# Designing a nanobody against a DUF2283 domain protein

The target is a DUF2283 domain-containing protein from the DPANN group.

Target sequence: MASSVLSSKSDNFLYDGRADTLYISRKKSGEKVAGSIEIANILIDITSEGRIVGIEINEVSEFLKNLNIDTNILNGIETASFSVFPKRNGVLYFFIEIKNPELHRKIPLPVITPENFNRQSSA

Starting nanobody, with both chains numbered sequentially: QVQLVESGGGLVRTGGSLRLSCAASGSNFYIDNVKWYRQAPGLQREWIATIRESGLIKYASSVEGRFTGSRENEETVYLYLNNLEPEDTAVYYCEVIINSTAGLYWGQGTQVTVSS

The predicted pose of the binder on its target:
Amino acid sequence: MASSVLSSKSDNFLYDGRADTLYISRKKSGEKVAGSIEIANILIDITSEGRIVGIEINEVSEFLKNLNIDTNILNGIETASFSVFPKRNGVLYFFIEIKNPELHRKIPLPVITPENFNRQSSA
Amino acid sequence: QVQLVESGGGLVRTGGSLRLSCAASGSNFYIDNVKWYRQAPGLQREWIATIRESGLIKYASSVEGRFTGSRENEETVYLYLNNLEPEDTAVYYCEVIINSTAGLYWGQGTQVTVSS
């Protein structure tokens, strides 16, 4: 039986401890970010095709503290990813998932945006 | 390897203006995001601006309205400092994320000195 490794852990990430910023990206080679949405300390990057490809969380330690999440999760991060899924009334909810050797948390982002922002309707 | 060079600092009077630049050199890369920081003597490093690949720019409240970022191209970013005050005196640094990878680079800094 061949086992498959889920490529869903392929999100690129960078924790900048000097800036206290976590960046998570699934942007593919050749994709260009055409716009960003800023909501509080969170920025969301979007391509011209409406694909959400990146999330940046500024002051991420303070953000975690305010959610009563152990900030040691930022030490030695092994994987980080984000998830976007629809909620009732046509809005999108965002989550991040961070894992280090000792801690693993799925963390809701306090941002809600209309689902239709993904569609850069020019028509 | 990638080399990151800040420039444009100098001595200016209160109310003056400067243009800082952050340029990365090397082959086959592009700058995703640039963050500007400053550090005054005896103080902690302060984030002042982020210039994103999309063109969106976020500023710290201490400089909003006075500082303007712009992206010249995929290798060079500017920060325009206007209406400078003595409290803006600091070494200014840029940090860059390159190629949507784990590449994080920062430069040696450029001194900005604002006199009365």
């Amino acid at each position: 039986m061949a086992s498959s490794v889920l490529s869903s852990k392929s999100d690129n990430f960078l924790y900048d401890g000097r800036a206290d910023t976590l960046y998570i990206s699934r942007k593919k080679s050749g994709e260009k970010v055409a716009g960003s949405i800023e909501i509080a300390n969170i920025l969301i990057d979007i391509t011209s095709e409406g694909r959400i490809v990146g999330i940046e969380i500024n002051e991420v330690s303070e953000f975690l503290k305010n959610l009563n999440i152990d900030t040691n999760i930022l030490n030695g991060i092994e994987t980080a990813s984000f998830s976007v899924f629809p909620k009732r009334n046509g809005v999108l909810y965002f989550f991040i998932e961070i894992k280090n050797p000792e801690l693993h948390r799925k963390i809701p982002l306090p941002v809600i945006t209309p689902e239709n922002f993904n569609r850069q309707s020019s028509a | 390897q990638v080399q990151l060079v800040e420039s444009g600092g100098g001595l200016v009077r209160t109310g003056g203006s400067l243009r800082l630049s952050c340029a990365a050199s090397g082959s086959n890369f592009y700058i995703d995001n640039v963050k500007w920081y400053r550090q005054a003597p005896g103080l902690q490093r302060e984030w002042i601006a982020t210039i994103r690949e999309s063109g969106l720019i976020k500023y710290a409240s201490s400089v909003e309205g006075r500082f303007t970022g712009s992206r010249e191209n995929e290798e060079t970013v500017y920060l325009y400092l206007n209406n400078l005050e003595p409290e803006d005196t600091a070494v200014y640094y840029c940090e860059v994320i390159i190629n949507s990878t784990a590449g994080l680079y920062w430069g040696q800094g450029t001194q900005v000195t604002v006199s009365s």

All structures and outcomes here are computed predictions, and none has been tested by experiment.

## K35D

What happens when K35 in the binder's CDR1 becomes aspartate? Predicted binding is weaker. The lysine only grazes the target's A19, T21, E56 and N58, but with aspartate the binder has no reliable docked position. A negative charge near the target's E56 is probably unwelcome. The starting design stays.

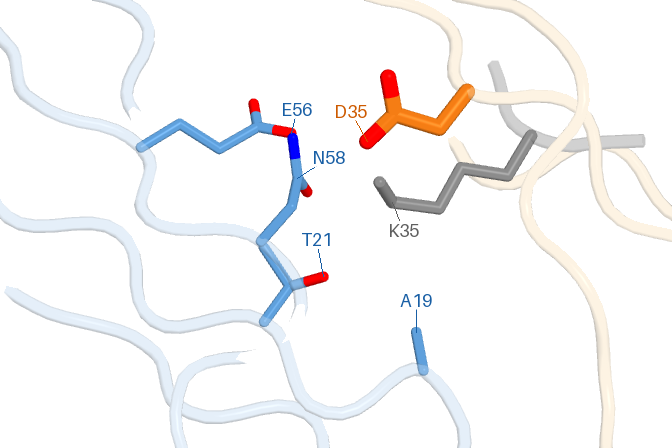
K35D beside target A19, T21, E56 and N58, with the old side chain in gray, the new one in orange and target residues in blue. Each close-up shows one of several predicted models, with close polar atoms joined by dashes; a bond that most other predictions lack is treated as absent in the text.

## I97N

Can CDR3 take a polar asparagine in place of I97? The change is predicted to be deleterious and is dropped. The isoleucine has no consistent contact with the target, yet without it the binding mode becomes uncertain. The contacts don't explain this, though a hydrophobic residue here may help shape the loop.

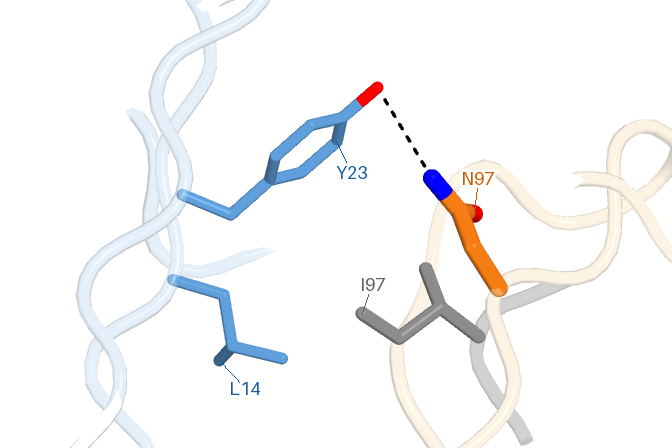
I97N with target L14 and Y23.

## N33R

How does arginine fare at position 33 of CDR1? Predicted affinity increases, making this the best design so far. The asparagine only brushes the target's Y23 and E56, whereas arginine lies against Y23 and forms salt bridges with D45 and E56. Its length and positive charge seem well matched to this acidic patch.

Elsewhere, binder T101 settles against target N12, F13 and L14. Binder R52 stops resting on target E56, and binder E74 loses its salt bridge to target K32.

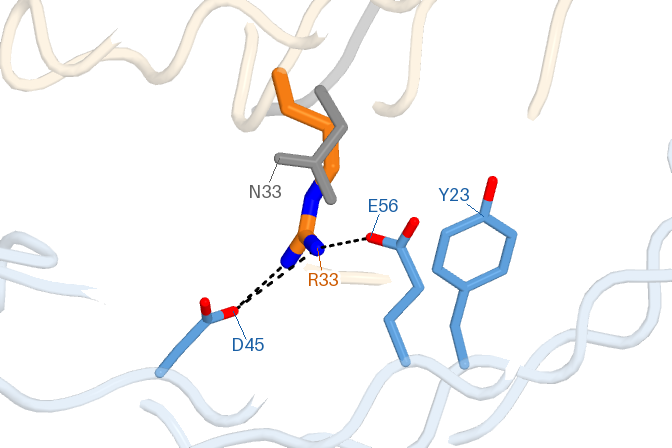
N33R with target Y23, D45 and E56.

## T101K and L104N

What about two CDR3 changes, T101K and L104N? Together they are predicted to impair binding severely, and neither is kept. Binder T101 sits against target N12, F13, L14 and Y23 and hydrogen bonds to the F13 backbone, while binder L104 covers target L14 and D16. With lysine and asparagine, no dependable complex emerges. More polar side chains may suit this partly hydrophobic surface poorly, but either change could be responsible.

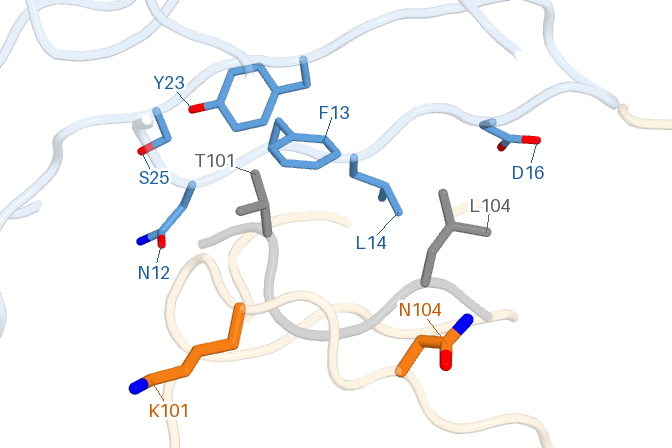
T101K and L104N with target N12, F13, L14, D16, Y23 and S25.

## Y30Q

Does it matter if Y30 in CDR1 becomes glutamine? The change is predicted to be neutral. The tyrosine makes only glancing contact with target K27, and the glutamine finds no lasting partner, so the ring appears to add little to the interface. The best design so far keeps Y30.

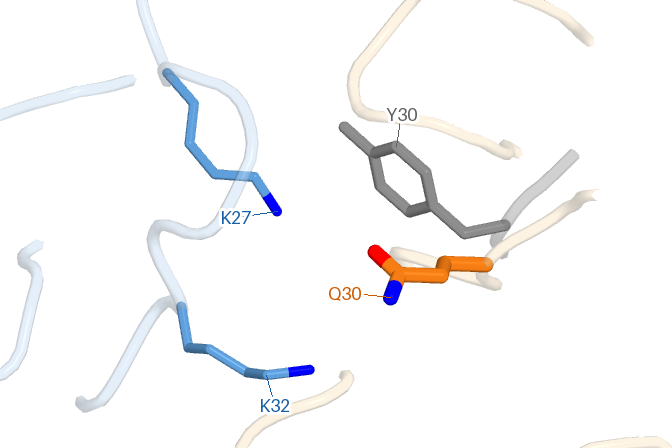
Y30Q with target K27 and K32.

## R52K, L56I and L104I

How do the conservative swaps R52K and L56I in CDR2 and L104I in CDR3 fare together? The design ranks lower and is set aside. Binder R52 rests on target V33 and forms a salt bridge with D45; the lysine here trades those for a hydrogen bond to target S36. Binder L56 lies along target V33, A34 and G35, contacts that isoleucine fails to hold. Binder I104 meets target L14 and D16 just as leucine does. The losses point to CDR2, without singling out either change there.

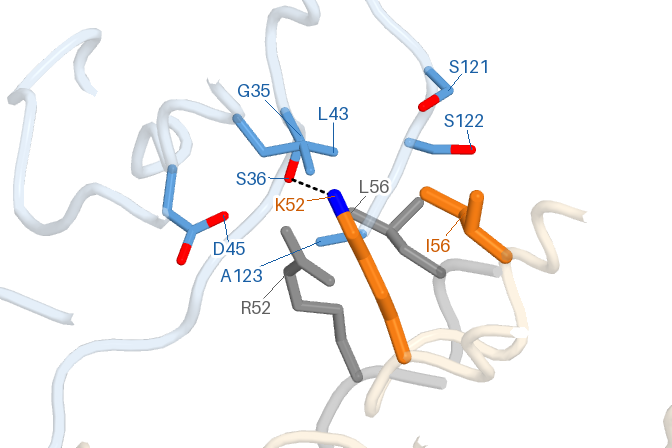
L56I and R52K with target G35, S36, L43 and D45.

## R52K, K58N and L104S

What if R52K comes with K58N in CDR2 and L104S in CDR3? Predicted binding is much stronger, and all three changes enter the best design so far.

This time binder K52 keeps the arginine's contact with target V33 and its salt bridge to D45. Binder K58 only skims target S36 and E38, while asparagine hydrogen bonds to both and fits against E38 and L43. A short amide that can donate and accept hydrogen bonds seems to suit this stretch of strand. Binder S104 has only a light hold on target L14 and D16, where leucine sat closely.

Other binder residues adjust too. R33 gains a hydrogen bond to target Y23, and K35 moves its hydrogen bond from Y23 to target T21 and leans on E56. Binder I97 leaves target Y23, and binder R45 no longer sits near the like charge of target R18. K58N is a tempting explanation for the gain, but it is never tested alone.

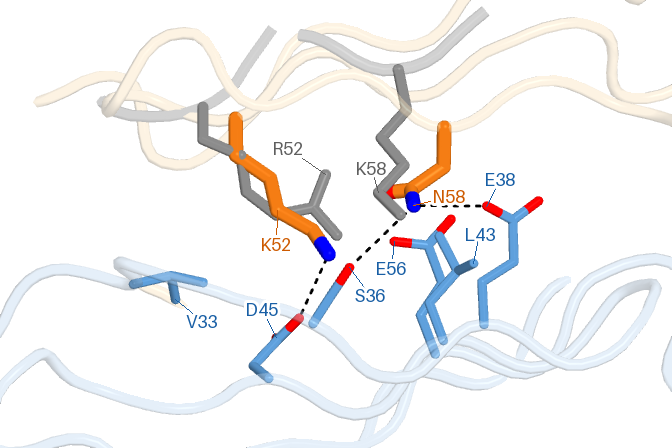
R52K and K58N with target V33, S36, E38, L43, D45 and E56.

## S104R

How does arginine do in place of S104 in CDR3? Predicted affinity decreases sharply, so serine stays. The serine lightly touches target L14 and D16; the arginine only grazes L14 and forms no salt bridge with D16. The binder shifts, and although its K52 gains a salt bridge to target E56, its K35 loses contacts with target E56 and N58, and its T50 loses a hydrogen bond to E56. A long, charged side chain at this edge may unsettle the center of the interface.

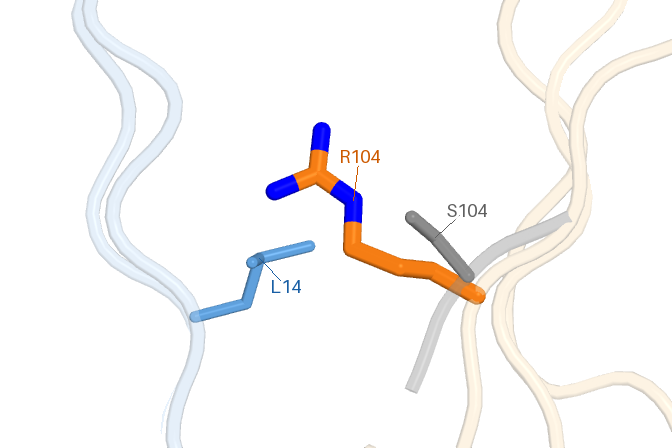
S104R with target L14, the old binder laid onto the new pose.

## I97W

What does tryptophan do at position 97 of CDR3? It is predicted to be strongly deleterious and is not kept. Isoleucine now rests on target L14, while tryptophan spreads over N12, F13, L14, Y23 and S25, but with the binder docked differently. The large ring probably doesn't fit the earlier arrangement, so touching more of the target brings no advantage.

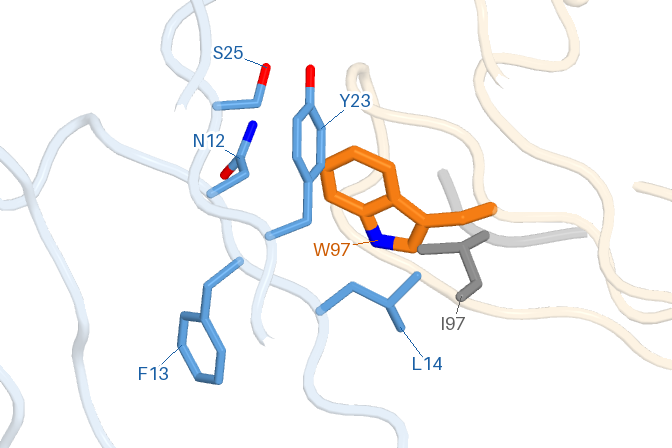
I97W with target N12, F13, L14, Y23 and S25, the old binder laid onto the new pose.

## R33Y

Can tyrosine stand in for R33 in CDR1? The design ranks far lower, and arginine remains. R33 lies against target Y23, hydrogen bonds to it and forms salt bridges with D45 and E56. With tyrosine, the binder's placement is uncertain. A ring could in principle stack on Y23, but it has no positive charge to offer the acids.

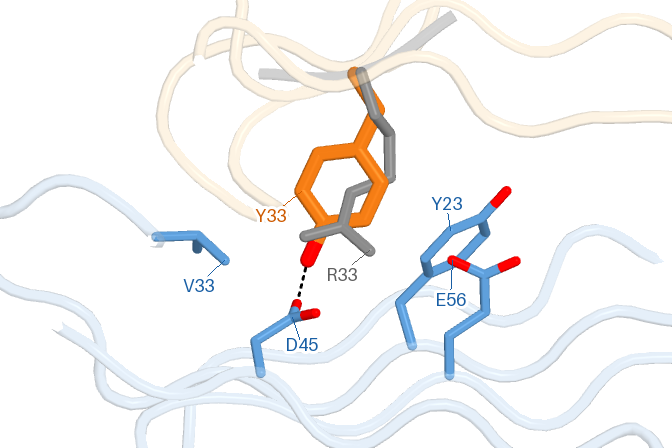
R33Y with target Y23, V33, D45 and E56.

## N58D and I97V

What follows from pairing N58D in CDR2 with I97V in CDR3? Predicted binding is far weaker, and both are discarded. Binder N58 hydrogen bonds to target S36 and E38 and touches L43, while binder I97 meets target L14. The variant has no well-defined binding mode. Aspartate would put a negative charge beside E38 and valine would shorten the reach toward L14, so either could contribute.

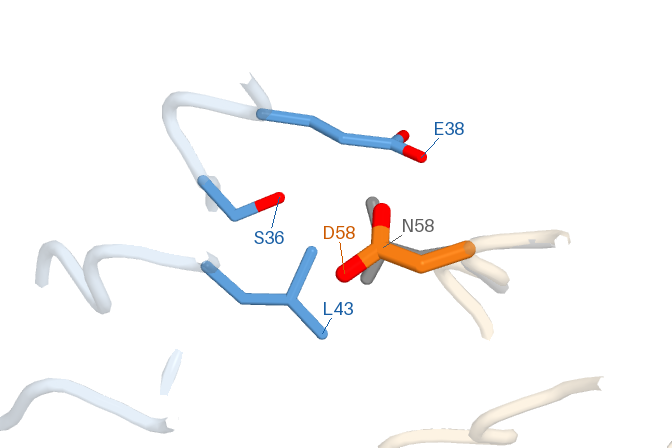
N58D with target S36, E38 and L43, the variant laid onto the earlier design's pose.

## R33G

And if R33 in CDR1 becomes glycine? This is predicted to impair binding greatly, so R33 stays. Glycine has no side chain to reach target Y23, D45 or E56, and no credible complex is found. Asparagine, tyrosine and glycine all trail arginine here, suggesting that the site needs a positive charge with some reach.

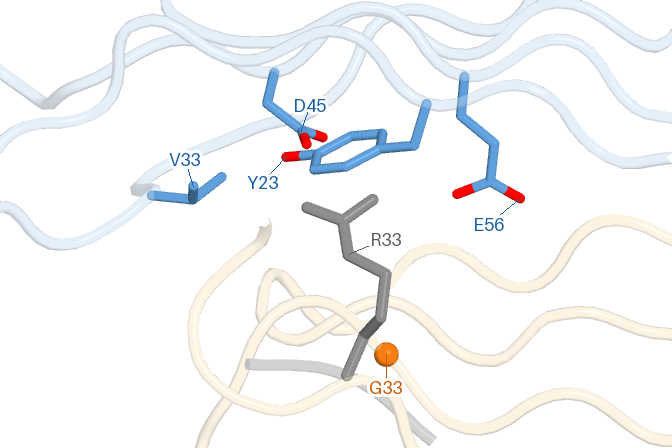
R33G with target Y23, V33, D45 and E56.

## Y59T and G103R

How does the binder respond to Y59T in CDR2 with G103R in CDR3? Predicted affinity falls steeply, and neither change is adopted. Threonine loses the tyrosine's faint contact with target E38, and arginine, like glycine, only brushes target L14.

Elsewhere, binder K52 leaves target V33, binder T101 leaves target N12, and binder R45 again nears the positive target R18, although binder W106 gains contact with target D16. The contacts at the changed positions don't account for so large a drop, so the effect may be indirect.

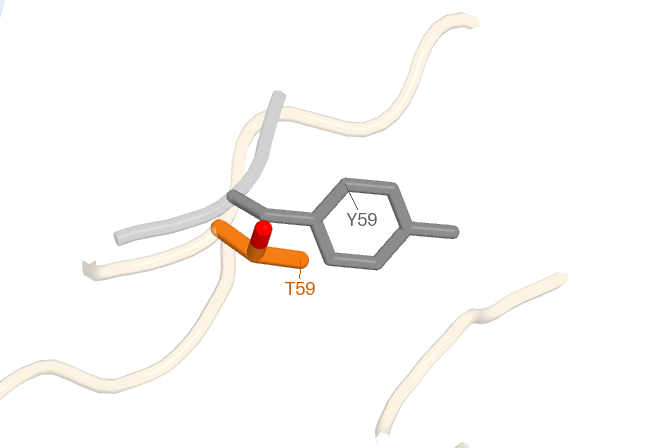
Y59T, with no target residue close enough to be drawn.

## Y30G, D32E and S104T

What is the effect of Y30G and D32E in CDR1 plus S104T in CDR3? The set is predicted to be highly deleterious and is dropped. Binder D32 forms a salt bridge with target K27, while binder Y30 only skims target K32, and binder S104 skims L14 and D16. The variant cannot be placed with confidence. Glutamate keeps the charge but changes its reach, and glycine may loosen the loop, though no single cause can be isolated.

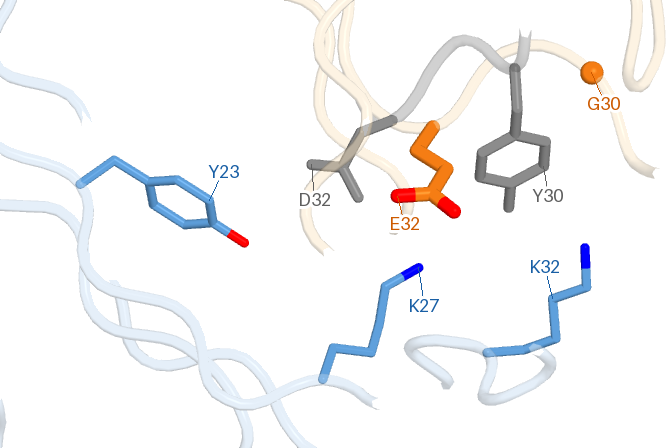
D32E and Y30G with target Y23, K27 and K32.

## N58R

How does arginine compare with the binder's N58 in CDR2? The design ranks much lower, and asparagine is retained. Its hydrogen bonds to target S36 and E38 and its contact with L43 give way to an unresolved binding mode. Arginine might be expected to pair with E38, but it is probably too long for the space. Lysine, also long and positive, makes only weak contact here in the earlier best design.

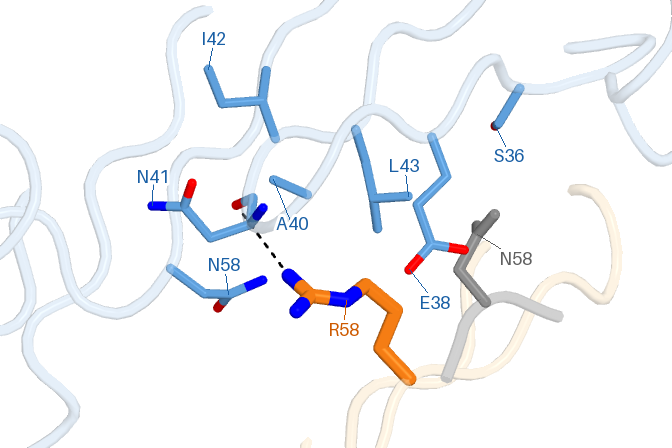
Binder N58R with target S36, E38, N41 and L43.

## Y59F, I97L and G103T

What comes of Y59F in CDR2 with I97L and G103T in CDR3? Predicted binding weakens greatly, and none is carried forward. Leucine has a looser hold on target L14 than isoleucine, while binder positions 59 and 103 lose their slight contacts with target E38 and L14, respectively.

The binder also shifts: its T50 stops resting on target E56, its K52 leaves target V33, and its S54 loses a hydrogen bond to the V33 backbone. Modest swaps can apparently disturb CDR2's grip, though which one does so is unclear.

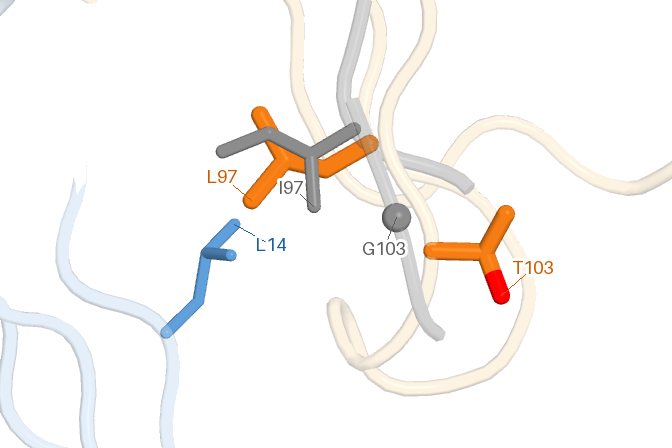
I97L and G103T with target L14.

## E53F, S54D and L56S

What happens when the tip of CDR2 takes E53F, S54D and L56S? Predicted affinity decreases markedly, so the original residues stay. Binder E53 forms a salt bridge with target K27 and lies against K32, both E53 and binder S54 hydrogen bond to the backbone of target V33, and binder L56 covers target G35 and S36. The variant has no trustworthy docked position. Removing the charge partner for K27, altering a backbone partner and shrinking the leucine could each play a part.

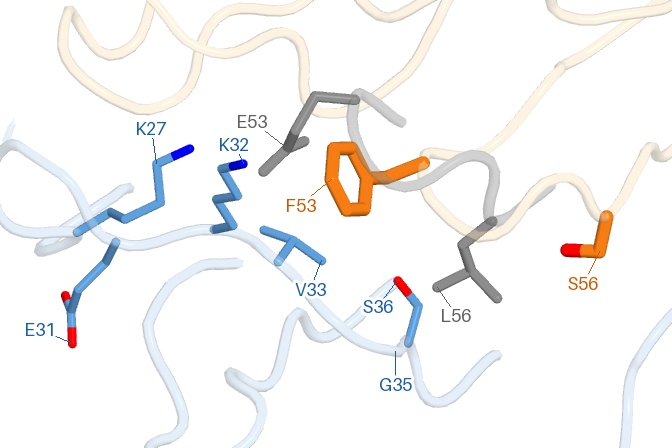
E53F and L56S with target K27, K32, V33, G35 and S36.

## K35R and S100T

How does K35R in CDR1 fare alongside S100T in CDR3? The pair is predicted to be beneficial and gives a new best design so far. Arginine keeps the lysine's contact and salt bridge with target E56, and rests against target T21 in place of hydrogen bonding to T21 and N58. Binder T100 has no stable contact, where serine grazed target Y23, S25 and K27.

Nearby, binder D32 settles against target Y23, binder Y37 hydrogen bonds to target T21, and binder K52 to target S36. Binder T101 lets go of target F13, L14 and Y23. Arginine's broad, positive head plausibly suits the surface around E56, but its effect can't be separated from that of S100T.

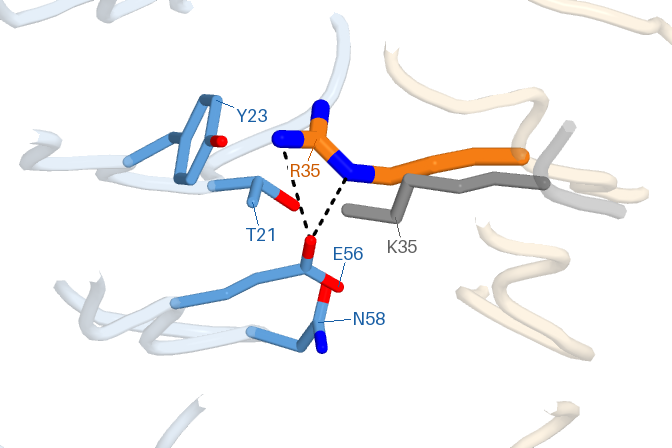
K35R with target T21, Y23, E56 and N58.

## The resulting design

The best design overall carries N33R, K35R, R52K, K58N, S100T and L104S. Its predicted binding is far stronger than the starting nanobody's, and its interface is modelled with confidence.

Final sequence: QVQLVESGGGLVRTGGSLRLSCAASGSNFYIDRVRWYRQAPGLQREWIATIKESGLINYASSVEGRFTGSRENEETVYLYLNNLEPEDTAVYYCEVIINTTAGSYWGQGTQVTVSS

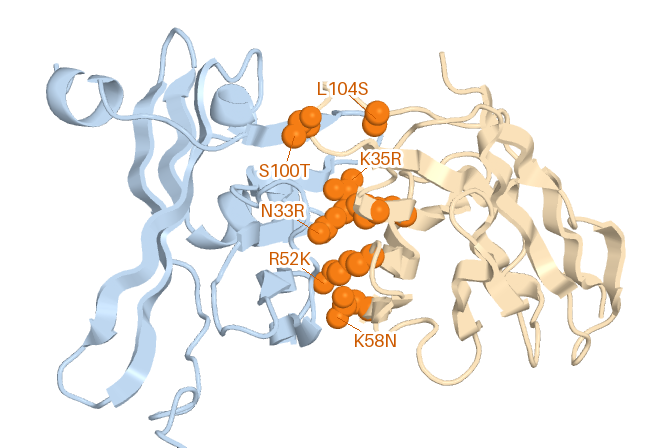
The whole final complex, with the target in pale blue, the binder in pale orange and side chains that differ from the start as orange spheres.

## What this target wants

The predictions favor positive charge facing the target's D45 and E56. Binder R33, the best-supported choice, reaches both and lies against target Y23. Binder R35 pairs with E56 and binder K52 with D45. Around this center, they favor keeping the acidic D32 and E53 opposite target K27.

Along the target's V33 to E38 stretch and neighboring L43, the favored CDR2 has a small hydrogen-bonding S54, a leucine at 56 and a short, neutral asparagine at 58. Binder I97 supplies a medium-sized hydrophobic contact with target L14 and Y23, and every design that replaces it ranks lower. The framework contributes too, with binder Y37 against target A19 and T21, W47 against N41, L43 and N58, and W106 against D16, R18 and A19.

The predictions argue against an acid at binder position 35, an uncharged residue at 33, arginine at 58 or 104, and asparagine or tryptophan at 97. Even peripheral changes deserve caution, since several designs that carry them lose contacts elsewhere in the interface.